# Questions at the interface: a minibinder for a Coxiella starvation protein

A cysteine sits among the hydrophobic side chains of our site, on the GST C-terminal domain of the stringent starvation protein A homolog from Coxiella burnetii. Facing it is a 93-residue minibinder.

Target sequence: YPVARSRCRLLMYRIERNFYHSMKIIEEGTPKQAETEREFLTKELIELDPVFGEKTYFMNDDFTLVDCVMAPLLWRLPHLGVHVPPRAAKSMYKYKKLIFERESFKASLSESESEL

Starting binder: MPLLNLLRYAGKYDHDDFGGIRFFEIALDEMEEKYKERKKNLGEDDKEEIKRIDKILELVEKAREILKRFRKNGLPDEDIAEFIKIIFDLLNV

Predicted structure:
Amino acid sequence: YPVARSRCRLLMYRIERNFYHSMKIIEEGTPKQAETEREFLTKELIELDPVFGEKTYFMNDDFTLVDCVMAPLLWRLPHLGVHVPPRAAKSMYKYKKLIFERESFKASLSESESEL
Amino acid sequence: MPLLNLLRYAGKYDHDDFGGIRFFEIALDEMEEKYKERKKNLGEDDKEEIKRIDKILELVEKAREILKRFRKNGLPDEDIAEFIKIIFDLLNV
Repeated sequence: YPVARSRCRLLMYRIERNFYHSMKIIEEGTPKQAETEREFLTKELIELDPVFGEKTYFMNDDFTLVDCVMAPLLWRLPHLGVHVPPRAAKSMYKYKKLIFERESFKASLSESESEL
Repeated sequence: MPLLNLLRYAGKYDHDDFGGIRFFEIALDEMEEKYKERKKNLGEDDKEEIKRIDKILELVEKAREILKRFRKNGLPDEDIAEFIKIIFDLLNV
């Protein structure tokens, strides 16, 4: 793998591990555990913001399957009580708007996911 | 193993109709249509691009078969790992 693709693999590993771990704790943990993980996840997303700004889609100029990994996680943030300040994550919010407005994403949502 | 839990999490809420799995399926259908159409416009001078497109279409079909098994039986770790490898192979093509 070229260096750029190794970077993508490492970032996806970090995101998957951190998001999955935090989301599980937010949903199943004590109120104190959940709040700690919301703060951690917020910090991680702010640190990731420059990556969202590097390309039109996540790490690519074209829509790819990596976006299918990212979009559902970002969609659930309000349900989890995670409210990243827009001023701290301008690129992430631009990406969210791009992806959430995509007809393929809207067609993918179940009825319950649409109500989140 | 790092991306295995993400696809497992995506299946947690609605095994048959969870948006994450549907999003992957829709994206794979779009990729298939795009590359089949592009291939129609290629000829003998495009052997390397035809080879690249055939690899892409092969990977798309393998990914689709994994998602079909997921909808029936859930996600064994081996299938999740193979699916993640396909995602990265498609970025490399």

Every structure here is predicted, and every effect on binding is computed from those models rather than measured. Each variant is built on the running best and compared with it.

## The first helix and its flanking loops

Does binding suffer with methionine in place of Leu3 and asparagine in place of Asp14? Both sit in loops: Leu3 rests against target Glu16, while Asp14 has no steady partner.

Prediction: It doesn't; binding is stable. Met3 reaches target Val69 and makes a backbone hydrogen bond to target Glu16, and Asn14 meets target Glu113. Added contacts need not bring an advantage, and we keep the starting design.

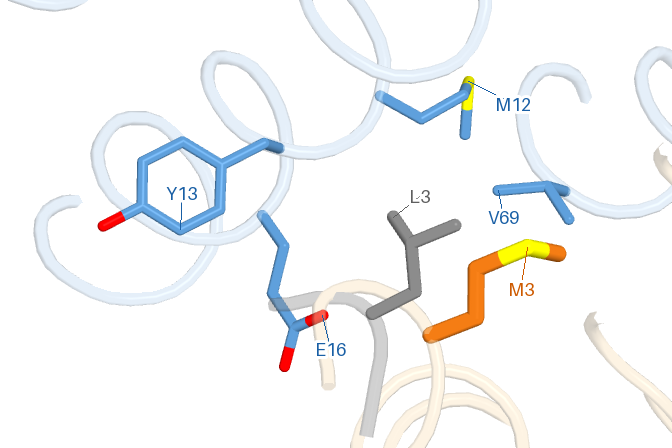
Methionine (orange) in place of Leu3 (gray), with target Met12, Tyr13, Glu16 and Val69 in blue. The close-ups each come from a single predicted structure, whose polar contacts are dashed; the text follows the consensus of the predictions, so the two can differ.

Is there any penalty for aspartate in place of the binder's Tyr13? This loop tyrosine hydrogen-bonds to target Glu27 and leans on target Arg76.

Prediction: None, and no bonus either. The short aspartate keeps neither contact, suggesting that both are dispensable.

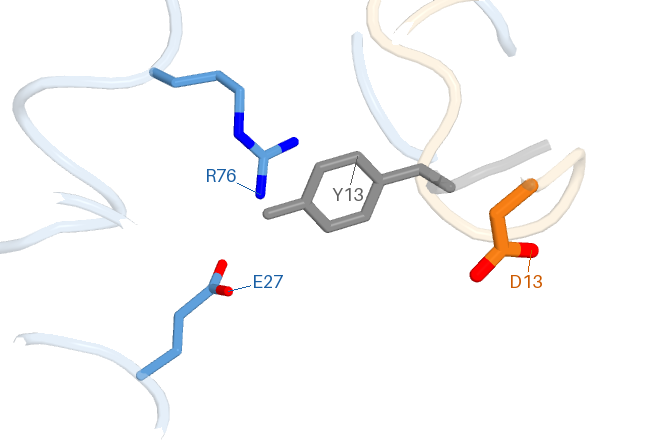
Aspartate in place of binder Tyr13, with target Glu27 and Arg76.

If we put tryptophan in place of Tyr9, do we lose affinity? From the first helix, Tyr9 touches target Tyr20 and Met23 and hydrogen-bonds to target Glu27.

Prediction: No, affinity is kept. Tryptophan retains the first two partners and trades the hydrogen bond for contact with target Arg76, apparently an even exchange.

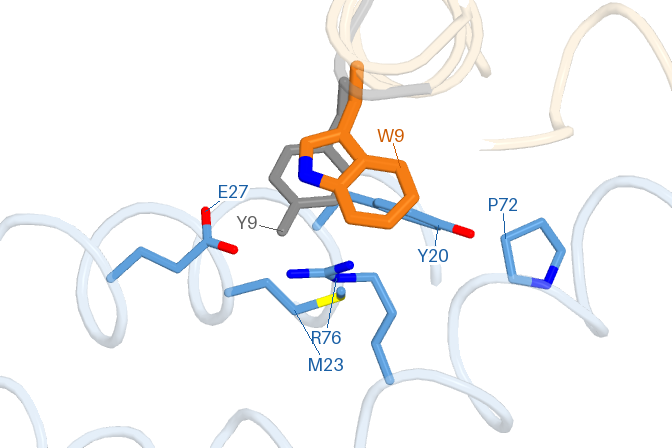
Tryptophan in place of Tyr9, with target Tyr20, Met23, Glu27 and Arg76.

Is the binder stronger, weaker or unchanged with lysine in place of Leu6 and valine in place of Phe24? Leu6 lies against target Glu16, Val69 and Leu73, its backbone bonding to that glutamate. Phe24, on the second helix, covers target Leu65, Cys68 and Val69.

Prediction: Weaker. Lysine hydrogen-bonds to the backbone of target Val69 but loses target Leu73, and valine only grazes the surface. A charge beside nonpolar residues, the missing ring, or both could be responsible.

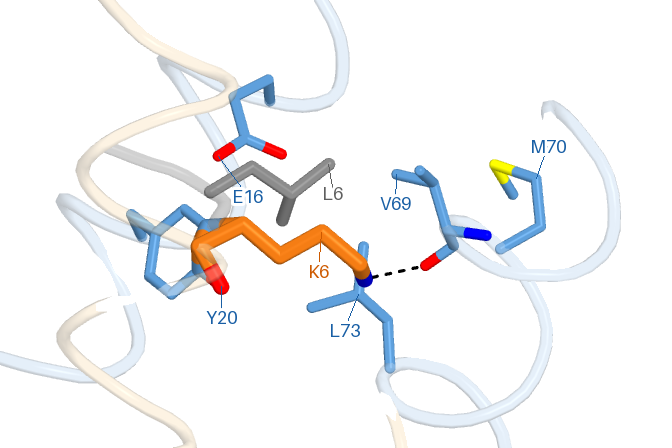
Lysine in place of Leu6, with target Glu16, Val69 and Leu73.

## Around the rim of the hydrophobic patch

Do we damage binding with phenylalanine in place of Ile26 and lysine in place of Ala81? On the second helix, Ile26 meets target Ser104, Ala107 and Ser108; Ala81, on the fourth, makes no lasting contact.

Prediction: We don't; binding holds. The ring finds the same partners and the lysine finds none, so extra bulk seems to offer little here.

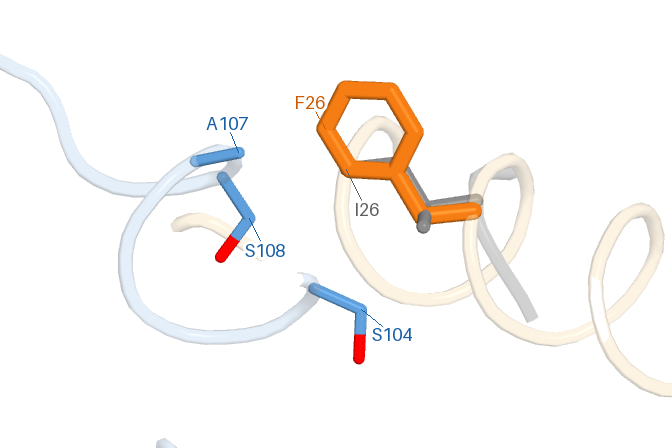
Phenylalanine in place of Ile26, with target Ser104, Ala107 and Ser108.

Is there a cost to serine in place of Asp17, a loop residue that just brushes target Ser110?

Prediction: No cost, and no gain. Serine's contact is equally faint, so the negative charge probably contributes little.

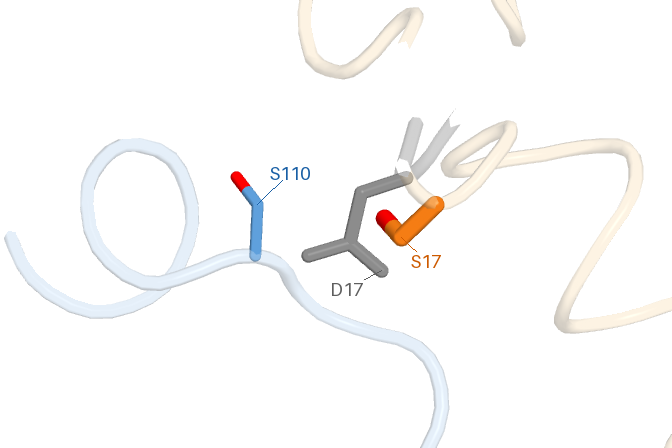
Serine in place of Asp17, with target Ser110.

Do we lose affinity with alanine in place of Leu6 and lysine in place of Leu90? Leu6 contacts target Glu16, Val69 and Leu73, while Leu90, on the fourth helix, skims target Leu65.

Prediction: Yes, affinity falls. Alanine touches only target Tyr20, and lysine has no steady partner. Reduced hydrophobic coverage is a plausible cause, though we cannot assign it to either substitution.

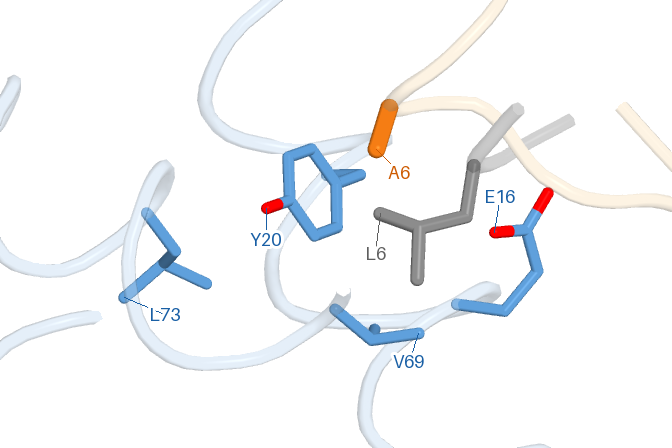
Alanine in place of Leu6, with target Glu16, Tyr20, Val69 and Leu73.

Where does histidine in place of Asn92 belong: stronger, weaker or no change? At the end of the fourth helix, Asn92 touches and hydrogen-bonds to target Arg5.

Prediction: No change. Histidine stays against the arginine without the hydrogen bond, which therefore looks optional.

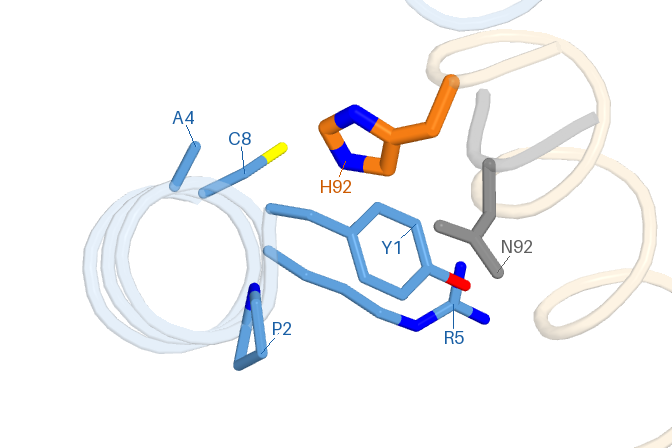
Histidine in place of Asn92, with target Tyr1, Arg5 and Cys8.

Is binding harmed by methionine in place of Leu6 and glutamate in place of Tyr9? Together the old residues span target Glu16, Tyr20, Met23, Glu27, Val69 and Leu73.

Prediction: It isn't; binding is stable. Yet methionine meets only target Tyr20, and glutamate holds nothing steadily. A new salt bridge from binder Lys34 and a hydrogen bond from binder Tyr35, both to target Asp62, may compensate. Losing Leu6's contacts evidently need not be costly.

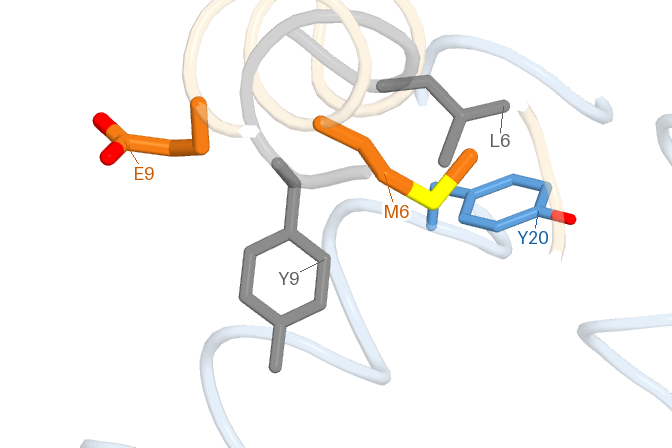
Methionine in place of Leu6 and glutamate in place of Tyr9, with target Tyr20 and the old binder overlaid on the new pose.

Is there any penalty for valine in place of Phe18 and lysine in place of Asp89? Phe18, in a loop, lightly touches target Glu113; Asp89, on the fourth helix, has no regular partner.

Prediction: Yes, a penalty. Valine still grazes that glutamate, and lysine brushes target Arg5. Repulsion between positive charges is possible, but such faint contacts don't settle the cause.

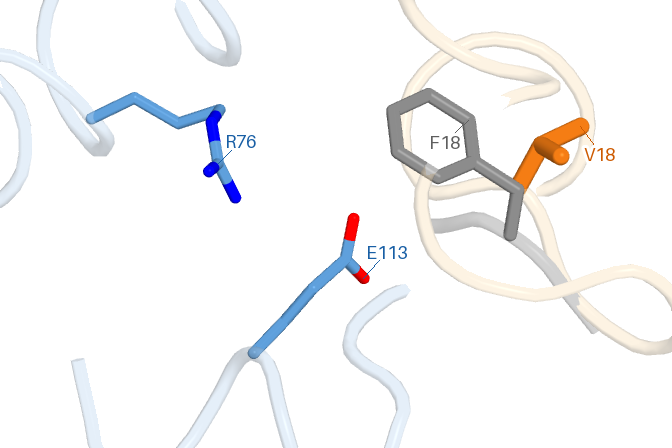
Valine in place of Phe18, with target Arg76 and Glu113.

If we put only tyrosine in place of Phe18, at the fringe of target Glu113, does affinity drop?

Prediction: No, it is kept. Tyrosine makes no steady contact, so that light touch seems unnecessary. Our running best is still the starting design.

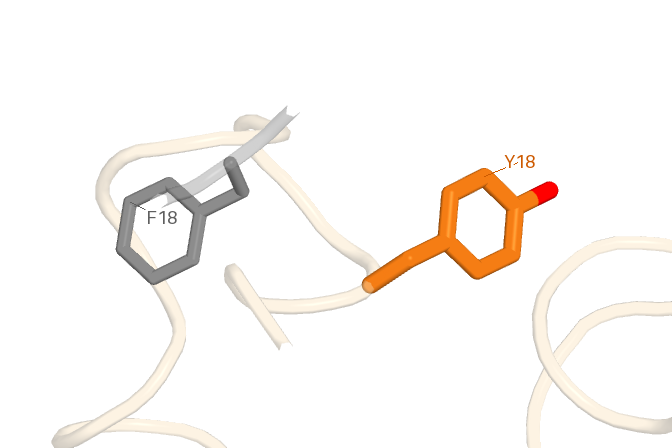
Tyrosine in place of Phe18, with the old binder overlaid on the new pose.

## The helical faces and their neighbours

Stronger, weaker or unchanged: what do you expect from glutamate in place of Ala27? This small residue on the second helix touches target Phe63.

Prediction: Stronger. Glutamate keeps that contact, reaches target Cys68, hydrogen-bonds to target Ser104 and takes over from binder Glu30 in a salt bridge with target Arg102. Its nonpolar stem and charged tip may suit this mixed surface, at least in this design. The variant becomes the running best.

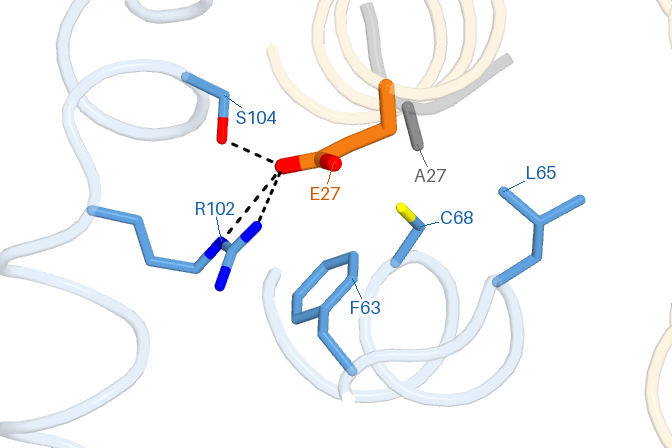
Glutamate in place of Ala27, with target Phe63, Cys68, Arg102 and Ser104.

Does binding suffer with phenylalanine in place of Leu7 and alanine in place of Gly11? Both belong to the first helix, and neither steadily touches the target.

Prediction: It doesn't; binding improves. The new residues also lack steady target contacts, but binder Ala10 now meets target Val69. Alanine favors helices more than glycine does, and phenylalanine might adjust internal packing, so the benefit may be indirect. We carry both forward without knowing their separate effects.

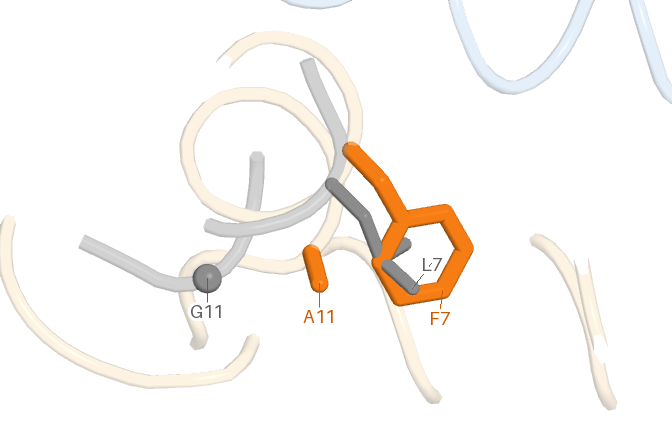
Phenylalanine in place of Leu7 and alanine in place of Gly11.

Do we pay for alanine in place of Phe24 and phenylalanine in place of Leu91? Phe24 covers target Leu65, Cys68 and Val69; Leu91, on the fourth helix, meets target Arg5 and Thr64.

Prediction: No penalty, and no bonus. Alanine retains only target Cys68, while Phe91 spreads onto target Ala4, Cys8, Met59, Asn60 and Val66. A gain at one position may offset a loss at the other. The running best stands.

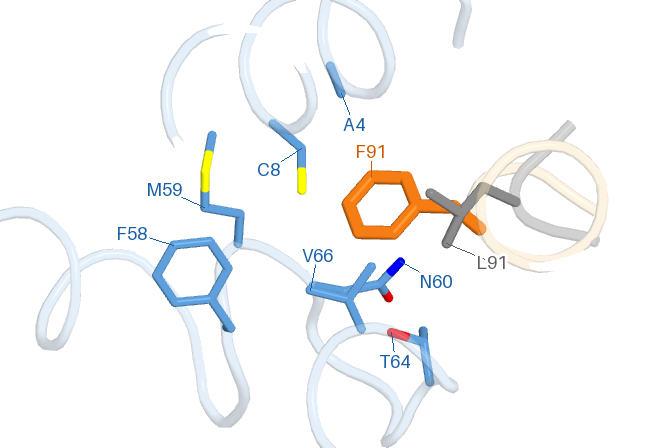
Phenylalanine in place of Leu91, with target Cys8, Met59, Asn60 and Val66.

If we put alanine back in place of the binder's Glu27, do we lose affinity? The glutamate engages target Phe63, Cys68, Arg102 and Ser104.

Prediction: No, affinity is kept. Alanine touches only target Phe63, but binder Glu30 resumes the salt bridge to target Arg102. Glutamate's advantage appears to depend on the rest of the binder, in a way the contacts don't explain. It stays in the running best.

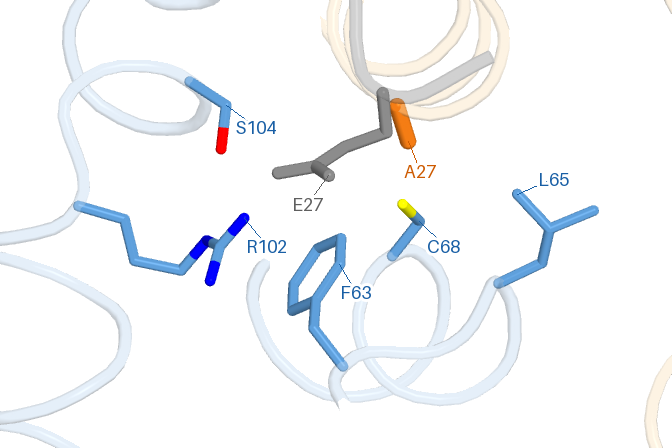
Alanine in place of binder Glu27, with target Phe63, Cys68, Arg102 and Ser104.

How would you sort histidine in place of Asn5 with methionine in place of Arg22: stronger, weaker or no change? Asn5, on the first helix, touches target Glu16 and Tyr20, bonding to the glutamate through its backbone. Arg22, on the second, rests on target Ser108.

Prediction: No change. All these contacts survive, probably because backbone bonds and simple packing can accommodate different side chains.

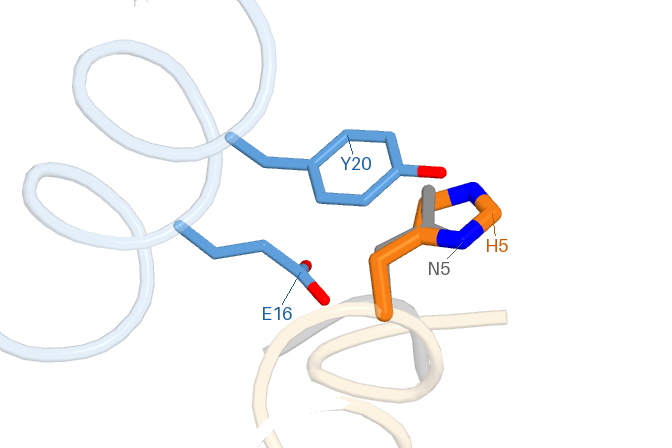
Histidine in place of Asn5, with target Glu16 and Tyr20.

Is binding damaged by asparagine in place of His15 and valine in place of Phe23? His15, in a loop, skims target Glu113. Phe23 extends from the second helix among target Phe63, Cys68, Ala71, Ser104, Phe105 and Ser108.

Prediction: It is; binding suffers greatly. Valine loses target Phe63, Ala71 and Ser108, and asparagine has no steady contact. An underfilled pocket is the likeliest explanation, although neither substitution is tested alone.

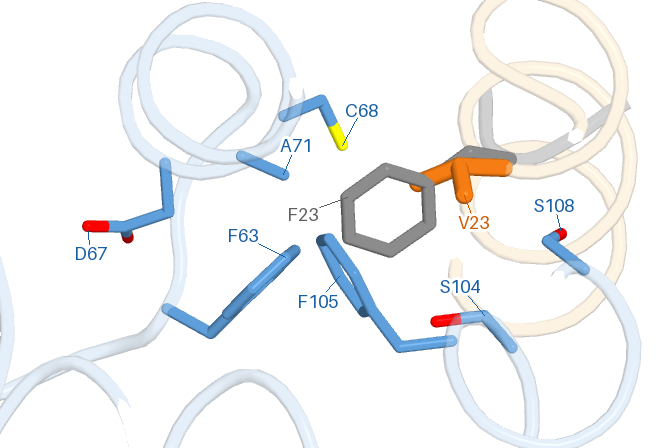
Valine in place of Phe23, with target Phe63, Cys68, Ala71 and Phe105.

## The whole interface

The overall best carries phenylalanine in place of Leu7, alanine in place of Gly11 and glutamate in place of Ala27. It ranks far above the start, with a confidently predicted interface.

Final binder: MPLLNLFRYAAKYDHDDFGGIRFFEIELDEMEEKYKERKKNLGEDDKEEIKRIDKILELVEKAREILKRFRKNGLPDEDIAEFIKIIFDLLNV

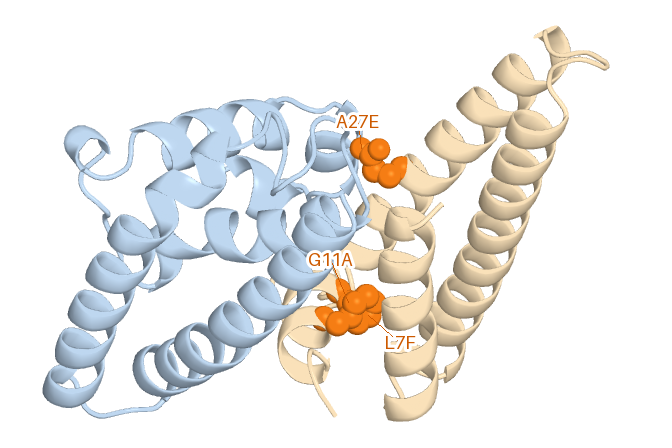
The final complex, with the target pale blue, the binder pale orange and side chains that differ from the start as orange spheres.

What does this target want? The predictions favor a hydrophobic centre, with the binder's aromatic Phe23 between target Phe63, Cys68 and Phe105, and binder Phe24 and Leu6 around target Val69. Shrinking Phe24 is tolerated alongside a ring at binder position 91. At the edge, they favor a glutamate at binder position 27 or 30 pairing with target Arg102. In the first helix, they favor Phe7 and Ala11 together, with nearby backbone groups bonding to target Glu16.

The predictions argue most strongly against shrinking Phe23, and also caution against lysine or alanine at binder position 6, valine at 18 or 24, and lysine at 89 or 90. Each warning comes from paired substitutions, so each remains an inference. Binder positions 9, 13, 17 and 92 look more forgiving.